# Fitting a nanobody to FlgN

A tyrosine projects from a helix of FlgN, a flagellar protein from Alcaligenes, offering its broad ring to the nanobody examined here. All structures and binding effects below are computed estimates that would need confirming by experiment.

Target sequence: MSLQTCLADQRQTLLDFEQLLAEENTLLLRSFEPQELAQITLRKYQLVERIEQQDQARAQLLQARELENNLQGLRYAAEEDELEEELEQLIELSEKVRNASDNNRILVDTFLVDTQQNLDALEAFTGRNTFYDASGKTQNTQSSLSLKV

Starting nanobody: QVQLQESGGGLVQAGGSLRLSCAASGNIYIILNMGWYRQAPGKERELVASILPFDRIIYADSVKGRFTISRDNAKNTVYLQMNSLKPEDTAVYYCAALIALANEDDKENAEIQTYWGQGTQVTVSS

Folding the sequences together gives this model.
């Protein structure tokens, strides 16, 4: 795999990530179902895994050139391959994605740390649980979903 | 197809320590969050500590500084180290997790479900 292909693949992954974070932001500013946030969170994990694999592939390309796996080594390799503009675009996009992720994190953390909302969200996902009346909270200590399989 | 198995509860003197473990097994693709809740007799169930997506950790105010949650990703196991235990910590402790199930056909649309353990009793004597 060439450095050009590696940087192009990383760019596409970050564009996908930026779009997902915009969808998350829109979701967090309106009323949403817990399942909607859970699905976005799953897609985030998948994109992060892809980025980690791409970072590792890029590190191997730098190592093969006996370059440090850091910005200096990457800039040197990009210069050798005439990819300076592609690298600068990637750096700018990485900062945009990081900023968008940081902005959304506060909203997500607020939703997830609310004890009553977290309990209601977990209980709603079970679907088969019978402890959901005001008096039934002490009744069922194991999710019926773990038994369905 | 997922089961949460808790262990480590018991009786301990005030000021003592206990370590709880909860292992998740089954057709797990990704654990989105995993943590501990507790319920004392006559009280509502409350969050104790949880590992949120991307390893962000939260604690209830009543346990900050005394309890530490951690995770072994290779074993799909979460731990709760409980130090400086007080009689007020007496409760049944439950492990809970939000899990994306392994799906042979479509990982992008993996089913996400909530699982609870059976609970483990922690009793702190004065």
């Amino acid at each position: 795999m060439s450095l050009q292909t590696c940087l192009a693949d990383q760019r596409q992954t970050l564009l996908d990530f930026e779009q997902l974070l915009a969808e998350e932001n829109t979701l967090l500013l309106r009323s949403f179902e817990p399942q909607e946030l859970a699905q976005i969170t799953l897609r985030k994990y998948q994109l992060v895994e892809r980025i980690e694999q791409q970072d590792q592939a890029r590190a191997q390309l730098l190592q093969a050139r006996e370059l440090e796996n850091n910005l200096q080594g990457l800039r040197y390799a990009a210069e050798e391959d005439e990819l300076e503009e592609e690298l600068e675009q990637l750096i700018e996009l990485s900062e945009k994605v990081r900023n968008a992720s940081d902005n959304n994190r506060i909203l997500v953390d607020t939703f997830l740390v609310d004890t009553q909302q977290n309990l209601d969200a977990l209980e709603a996902f079970t679907g088969r649980n019978t402890f959901y009346d005001a008096s039934g909270k002490t009744q069922n200590t194991q999710s019926s979903l773990s038994l369905k399989v | 197809q997922v089961q949460l198995q808790e262990s480590g509860g018991g009786l301990v003197q005030a000021g003592g320590s206990l370590r709880l473990s909860c292992a998740a097994s089954g057709n797990i693709y990704i654990i989105l969050n995993m943590g501990w809740y507790r319920q004392a007799p006559g009280k509502e169930r409350e969050l104790v500590a949880s590992i949120l997506p991307f390893d962000r950790i939260i604690y209830a105010d009543s346990v900050k500084g005394r309890f530490t949650i951690s995770r072994d990703n290779a074993k799909n196991t979460v731990y709760l180290q409980m130090n400086s235990l007080k009689p007020e910590d007496t409760a049944v402790y439950y492990c809970a997790a939000l899990i994306a199930l392994a799906n042979e056909d479509d990982k992008e649309n993996a089913e996400i479900q909530t699982y609870w353990g059976q609970g483990t009793q922690v009793t702190v004597s004065s």

That tyrosine is target Y45, initially met by binder I30 and L32 in CDR1 and P53 and F54 in CDR2. Numbering is sequential along each chain, with no antibody scheme. Every change is made to the binder, and each mutant is built from and compared with the best design so far.

## 1. F54->I and E108->T

True or false: F54->I with E108->T alters binding very little.

Prediction: False; binding deteriorates sharply. Binder F54 lay against target K44, Y45 and V48, with a backbone hydrogen bond to Y45, while E108 in CDR3 only grazed the target. The mutant has no reliable modelled pose, and losing the aromatic ring is the likelier cause.

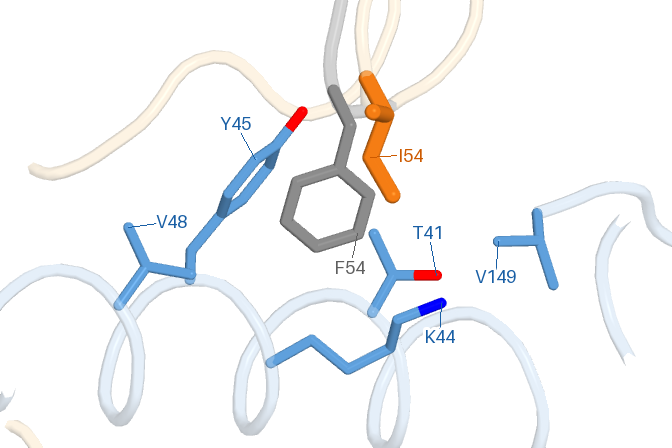
F54->I is shown with the old side chain gray, the new one orange, and target residues including K44, Y45 and V48 blue. Only one of the repeated predictions is pictured each time, with dashes for its possible hydrogen bonds; the discussion ignores those that don't recur across predictions.

## 2. L32->Y and F54->W

Is L32->Y with F54->W affinity-enhancing, affinity-reducing or neutral?

Prediction: Strongly affinity-reducing. Both original residues rested on target Y45, and no convincing complex emerges after the swap. Larger side chains may crowd that tyrosine, though neither change is tested alone.

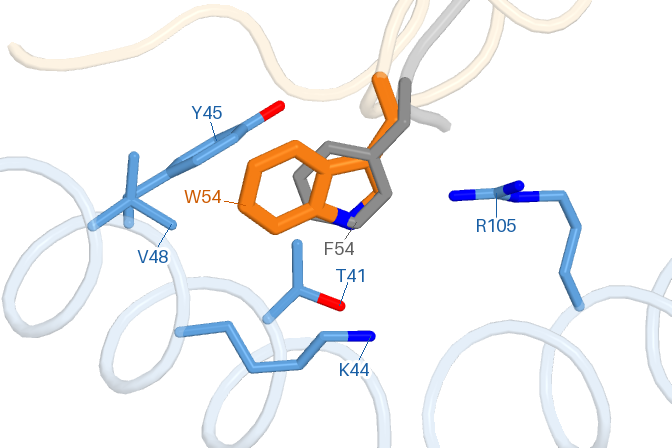
F54->W is shown with target K44, Y45 and V48.

## 3. Y29->L and L52->Y

Could you help me check whether Y29->L with L52->Y makes a better binder?

Prediction: No, a far poorer one. Y29 in CDR1 touched target L42 and hydrogen-bonded to Q46, while L52 in CDR2 brushed target D109 and V113. The mutant cannot be placed reliably. Leucine's side chain cannot hydrogen-bond, which may contribute.

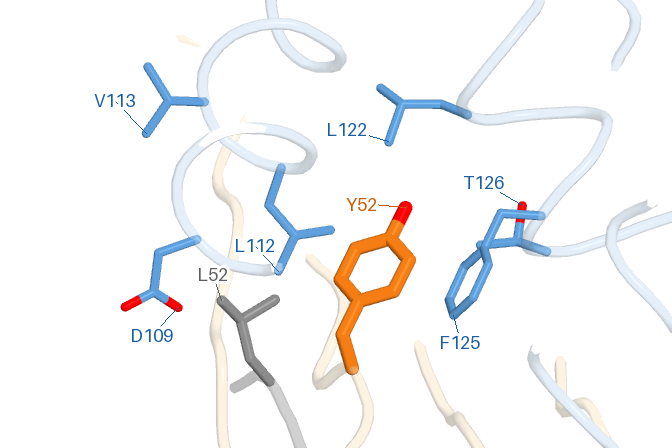
L52->Y is shown with target D109, L112 and V113.

## 4. N33->I and Q113->E

How would you describe the impact of N33->I with Q113->E?

Prediction: Positive, most likely. N33 in CDR1 had no lasting partner, whereas isoleucine rests against target Q116. In CDR3, Q113 skimmed target L145, whereas glutamate meets target T126 in a shifted pose. Either new contact could help, and both changes are carried forward.

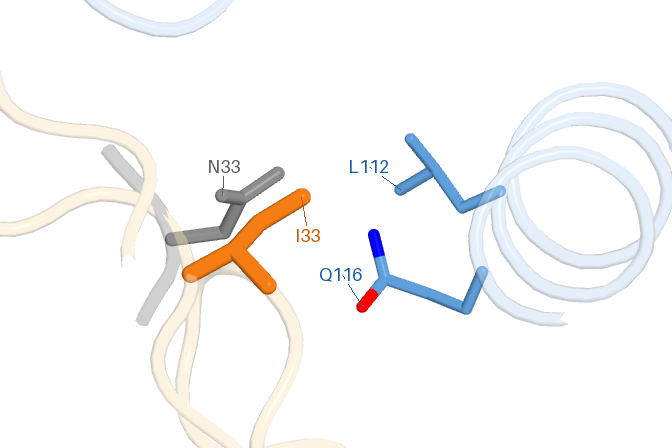
N33->I is shown with target L112 and Q116.

## 5. I30->F

As we decide which designs to keep, should we expect I30->F to bind worse?

Prediction: Yes, far worse. Phenylalanine touches target L42 and Y45 just as isoleucine did, but the binder moves. In CDR3, A100 and I112 lose target L42, and K107 loses its backbone hydrogen bond to target Q46. The rigid ring may push that loop out of place.

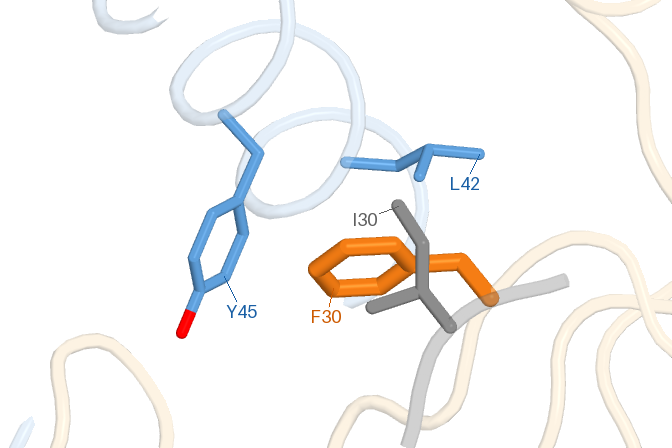
I30->F is shown with target L42 and Y45.

## 6. I30->E and F54->E

Is the mutant with I30->E and F54->E worse at binding than the best design so far?

Prediction: Yes, much worse. Binder I30 covered target L42 and Y45, and binder F54 met target K44 and Y45. No dependable pose remains. Burying carboxylates against this largely nonpolar surface is probably costly.

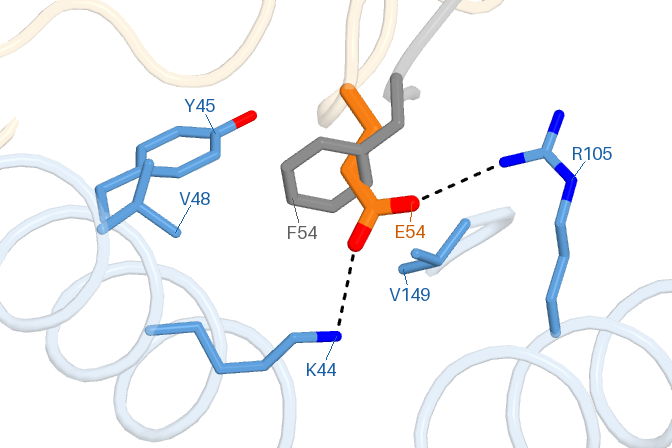
F54->E is shown with target K44, Y45 and V48.

## 7. L32->H, I112->F and T114->N

True or false: L32->H, I112->F and T114->N together leave binding much the same.

Prediction: False; it deteriorates greatly. Binder L32 touched target Y45. In CDR3, I112 fitted against target A38, Q39 and L42, and T114 touched target L122 and hydrogen-bonded to its backbone. With several patches altered and the resulting pose uncertain, no single cause stands out.

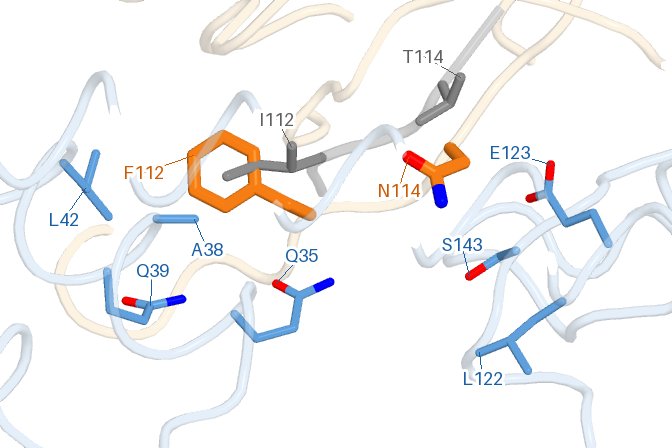
I112->F and T114->N are shown with target A38, Q39, L42 and L122.

## 8. P53->E and L98->V

How would you classify P53->E with L98->V: affinity-enhancing, affinity-reducing or neutral?

Prediction: Heavily affinity-reducing. Binder P53 nestled among target T41, Y45 and L112. In a shifted pose, glutamate keeps only Y45 of these, forming a salt bridge with target K44 but approaching the like charge of target E24. In CDR3, valine retains leucine's contact with target F125. Lost packing and repulsion plausibly outweigh the bridge and the new contacts of binder L32 and F54 with target T41 and V48.

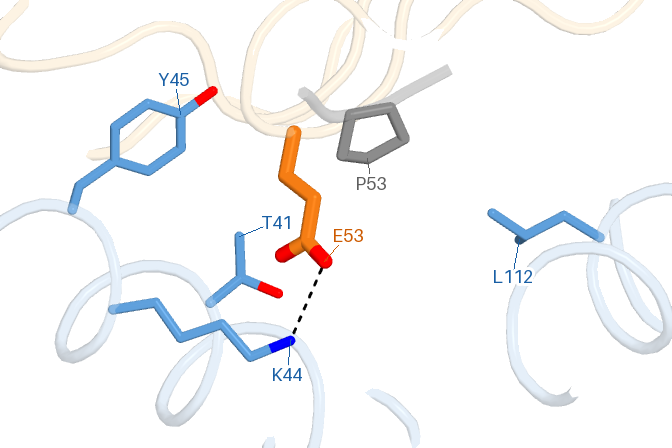
P53->E is shown with target T41, K44, Y45 and L112.

## 9. P53->L, E108->K and A110->Y

Could you check whether P53->L, E108->K and A110->Y give a better binder?

Prediction: No, a much poorer one. Binder P53 met target T41, Y45 and L112. In CDR3, E108 made only glancing contact, and A110 formed a backbone hydrogen bond to target Q39. The mutant finds no trustworthy pose, perhaps because leucine lacks proline's compact shape, though the other changes may contribute.

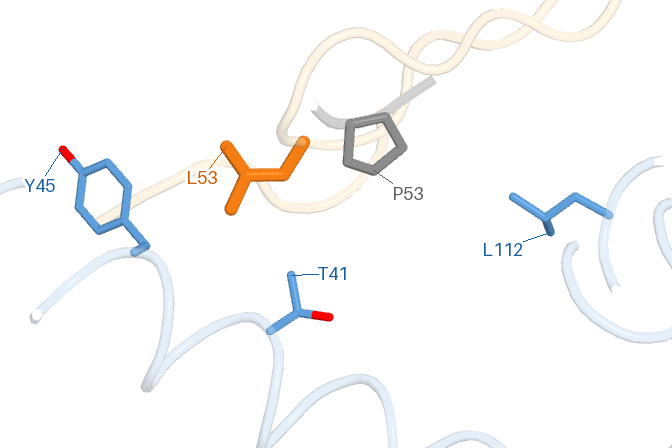
P53->L is shown with target T41, Y45 and L112.

## 10. I33->W, I112->Q and E113->S

What impact do I33->W, I112->Q and E113->S have on binding?

Prediction: Strongly negative, most likely. Binder positions 33 and 113 let go of target Q116 and T126, and glutamine at 112 only skims target A38, Q39 and L42, where isoleucine sat snugly. As the pose moves, binder L32 gains target L42, but binder A110 loses its hydrogen bond. The combined loss of packing probably explains the decline.

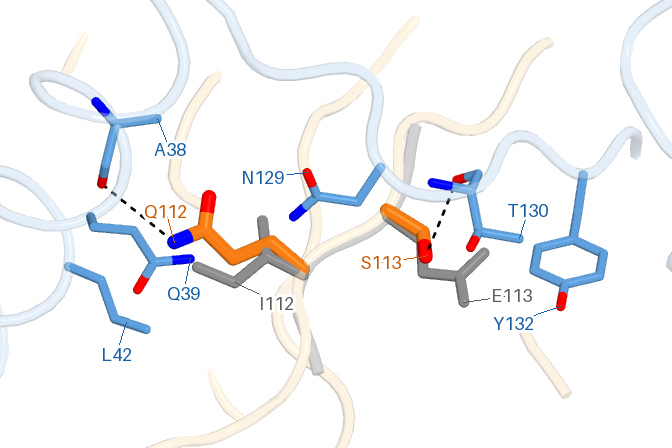
I112->Q and E113->S are shown with target A38, Q39, L42 and Y132, the old binder laid onto the new pose.

## 11. I33->S, S50->K and A110->Y

May I ask whether the mutant with I33->S, S50->K and A110->Y should bind worse?

Prediction: Yes, by a wide margin. Target Q116 loses both its contact with binder I33 and its hydrogen bond with S50 in CDR2. Tyrosine at 110 keeps the backbone bond to target Q39 and adds target L42, but the binder shifts, its L98 and framework W116 leaving target F125 and L122. The added contact apparently cannot offset these losses.

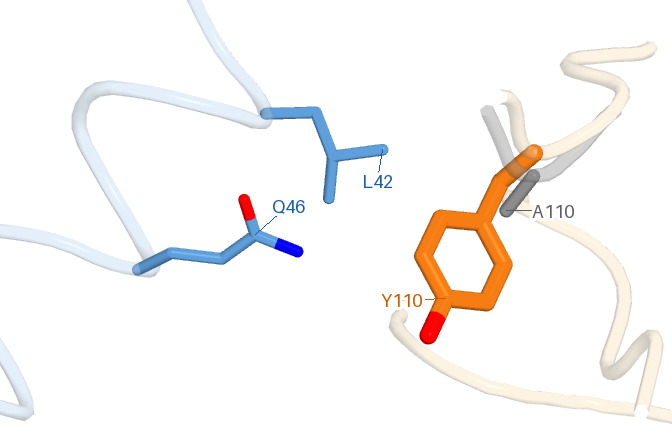
A110->Y is shown with target L42 and Q46, the old binder laid onto the new pose.

## 12. P53->K

Is the P53->K mutant worse at binding the target?

Prediction: Yes, far worse. Replacing the proline that sat against target T41, Y45 and L112 is enough to leave the complex without a reliable pose. A long, charged side chain probably suits this niche poorly, and proline's rigidity may also help shape CDR2.

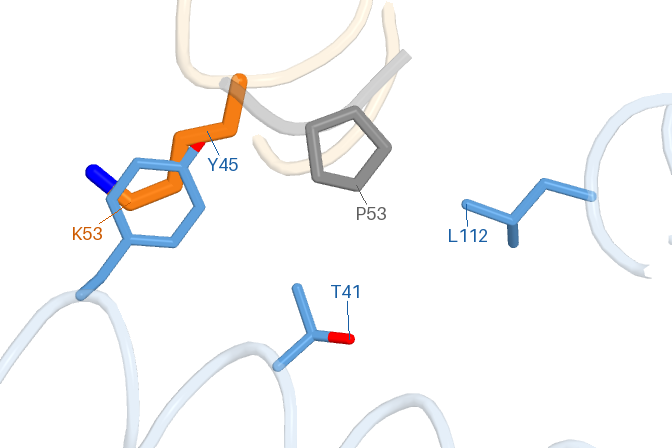
P53->K is shown with target T41, Y45 and L112, the mutant laid onto the earlier design's pose.

## 13. P53->K and A110->W

True or false: P53->K with A110->W makes little difference to binding.

Prediction: False; binding deteriorates severely. The pose is too uncertain to say what replaces proline's packing, or whether binder position 110 still bonds to target Q39. P53->K alone could account for this, and tryptophan brings no evident rescue.

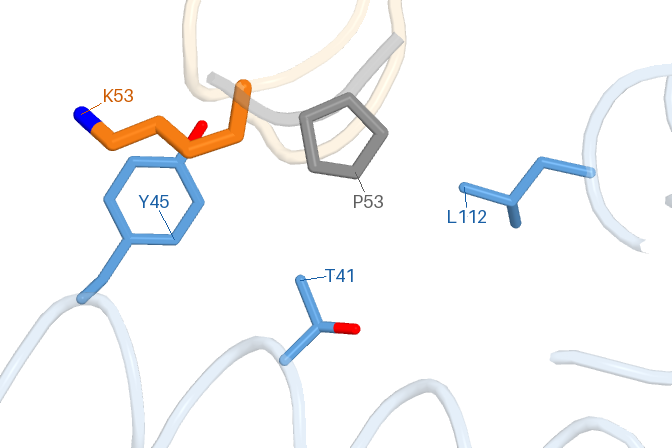
P53->K is shown with target T41, Y45 and L112, this mutant overlaid on the earlier design's pose.

## 14. T114->Y

Would you class T114->Y as affinity-enhancing, affinity-reducing or neutral?

Prediction: Affinity-enhancing. Tyrosine gives up threonine's hydrogen bond to the backbone of target L122 but stays against that leucine as the pose adjusts. The contacts alone do not explain the gain, though a broad ring may cover this nonpolar surface better. The change is carried forward.

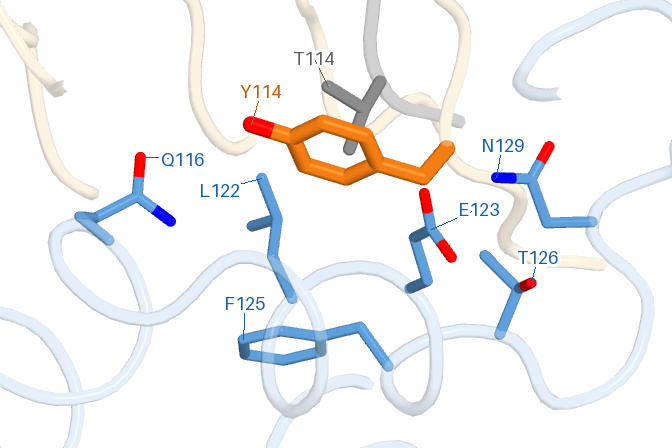
T114->Y is shown with target Q116, L122 and F125.

## 15. I30->K, R56->K and N103->D

Could you tell me whether I30->K, R56->K and N103->D make a better binder?

Prediction: Yes, a better one. Binder I30 touched target Y45, and lysine reaches L42 too, presumably through its flexible hydrocarbon stem. In CDR2, K56 still touches target D109, losing arginine's salt bridge there but also its closeness to positively charged target R105. Position 103 in CDR3 has no steady partner before or after.

The pose shifts, adding packing of binder Y29, L32 and L52 against target Q46, L42 and V113, respectively. Closer packing and less repulsion may both help, but no change can be credited alone. All three are kept.

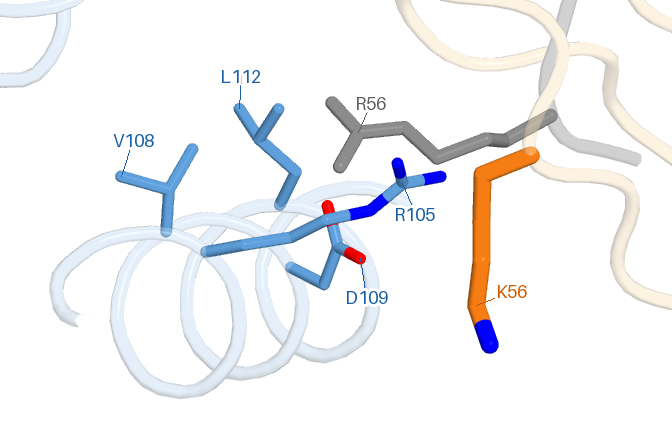
R56->K is shown with target R105, D109 and L112.

## What does this target want from a binder?

The best design overall is mutant 15, carrying I30->K, N33->I, R56->K, N103->D, Q113->E and T114->Y. It is predicted to bind far better than the starting nanobody, with a confidently modelled interface.

Final nanobody: QVQLQESGGGLVQAGGSLRLSCAASGNIYKILIMGWYRQAPGKERELVASILPFDKIIYADSVKGRFTISRDNAKNTVYLQMNSLKPEDTAVYYCAALIALADEDDKENAEIEYYWGQGTQVTVSS

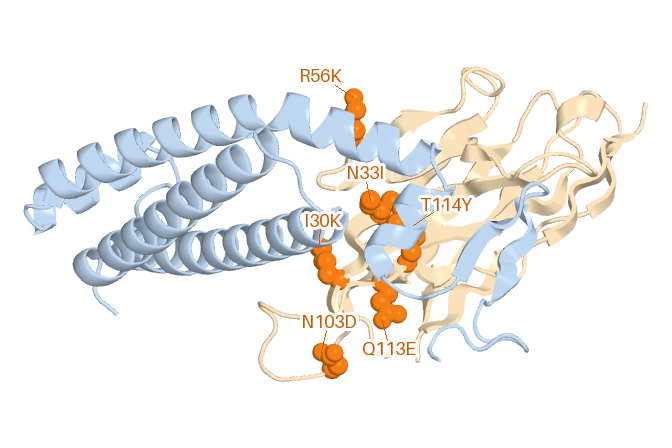
The final complex is shown with the target pale blue, the binder pale orange, and side chains that differ from the start as orange spheres.

Around target L42 and Y45, the predictions favor a close, largely nonpolar fit: compact proline at binder position 53, aromatic Y29 and F54, and aliphatic L32 and I112. Of these, only P53 is tested alone. Binder position 30 accommodates isoleucine or lysine, while CDR3 adds backbone hydrogen bonds to target Q35, Q39 and Q46.

Around target Q116, L122 and F125, they favor aliphatic I33, small hydrogen-bonding S50 and, most clearly, aromatic Y114 on the binder. In the final model, that tyrosine hydrogen-bonds to Q116 and lies against L122 and F125. Binder framework residues Y37, R45, L47 and W116 extend this patch.

The predictions argue against charge at binder position 53 and a bulky ring at 30. Less directly, since these changes come in combinations, they also discourage replacing binder F54 or I112, or stripping target Q116 of its partners.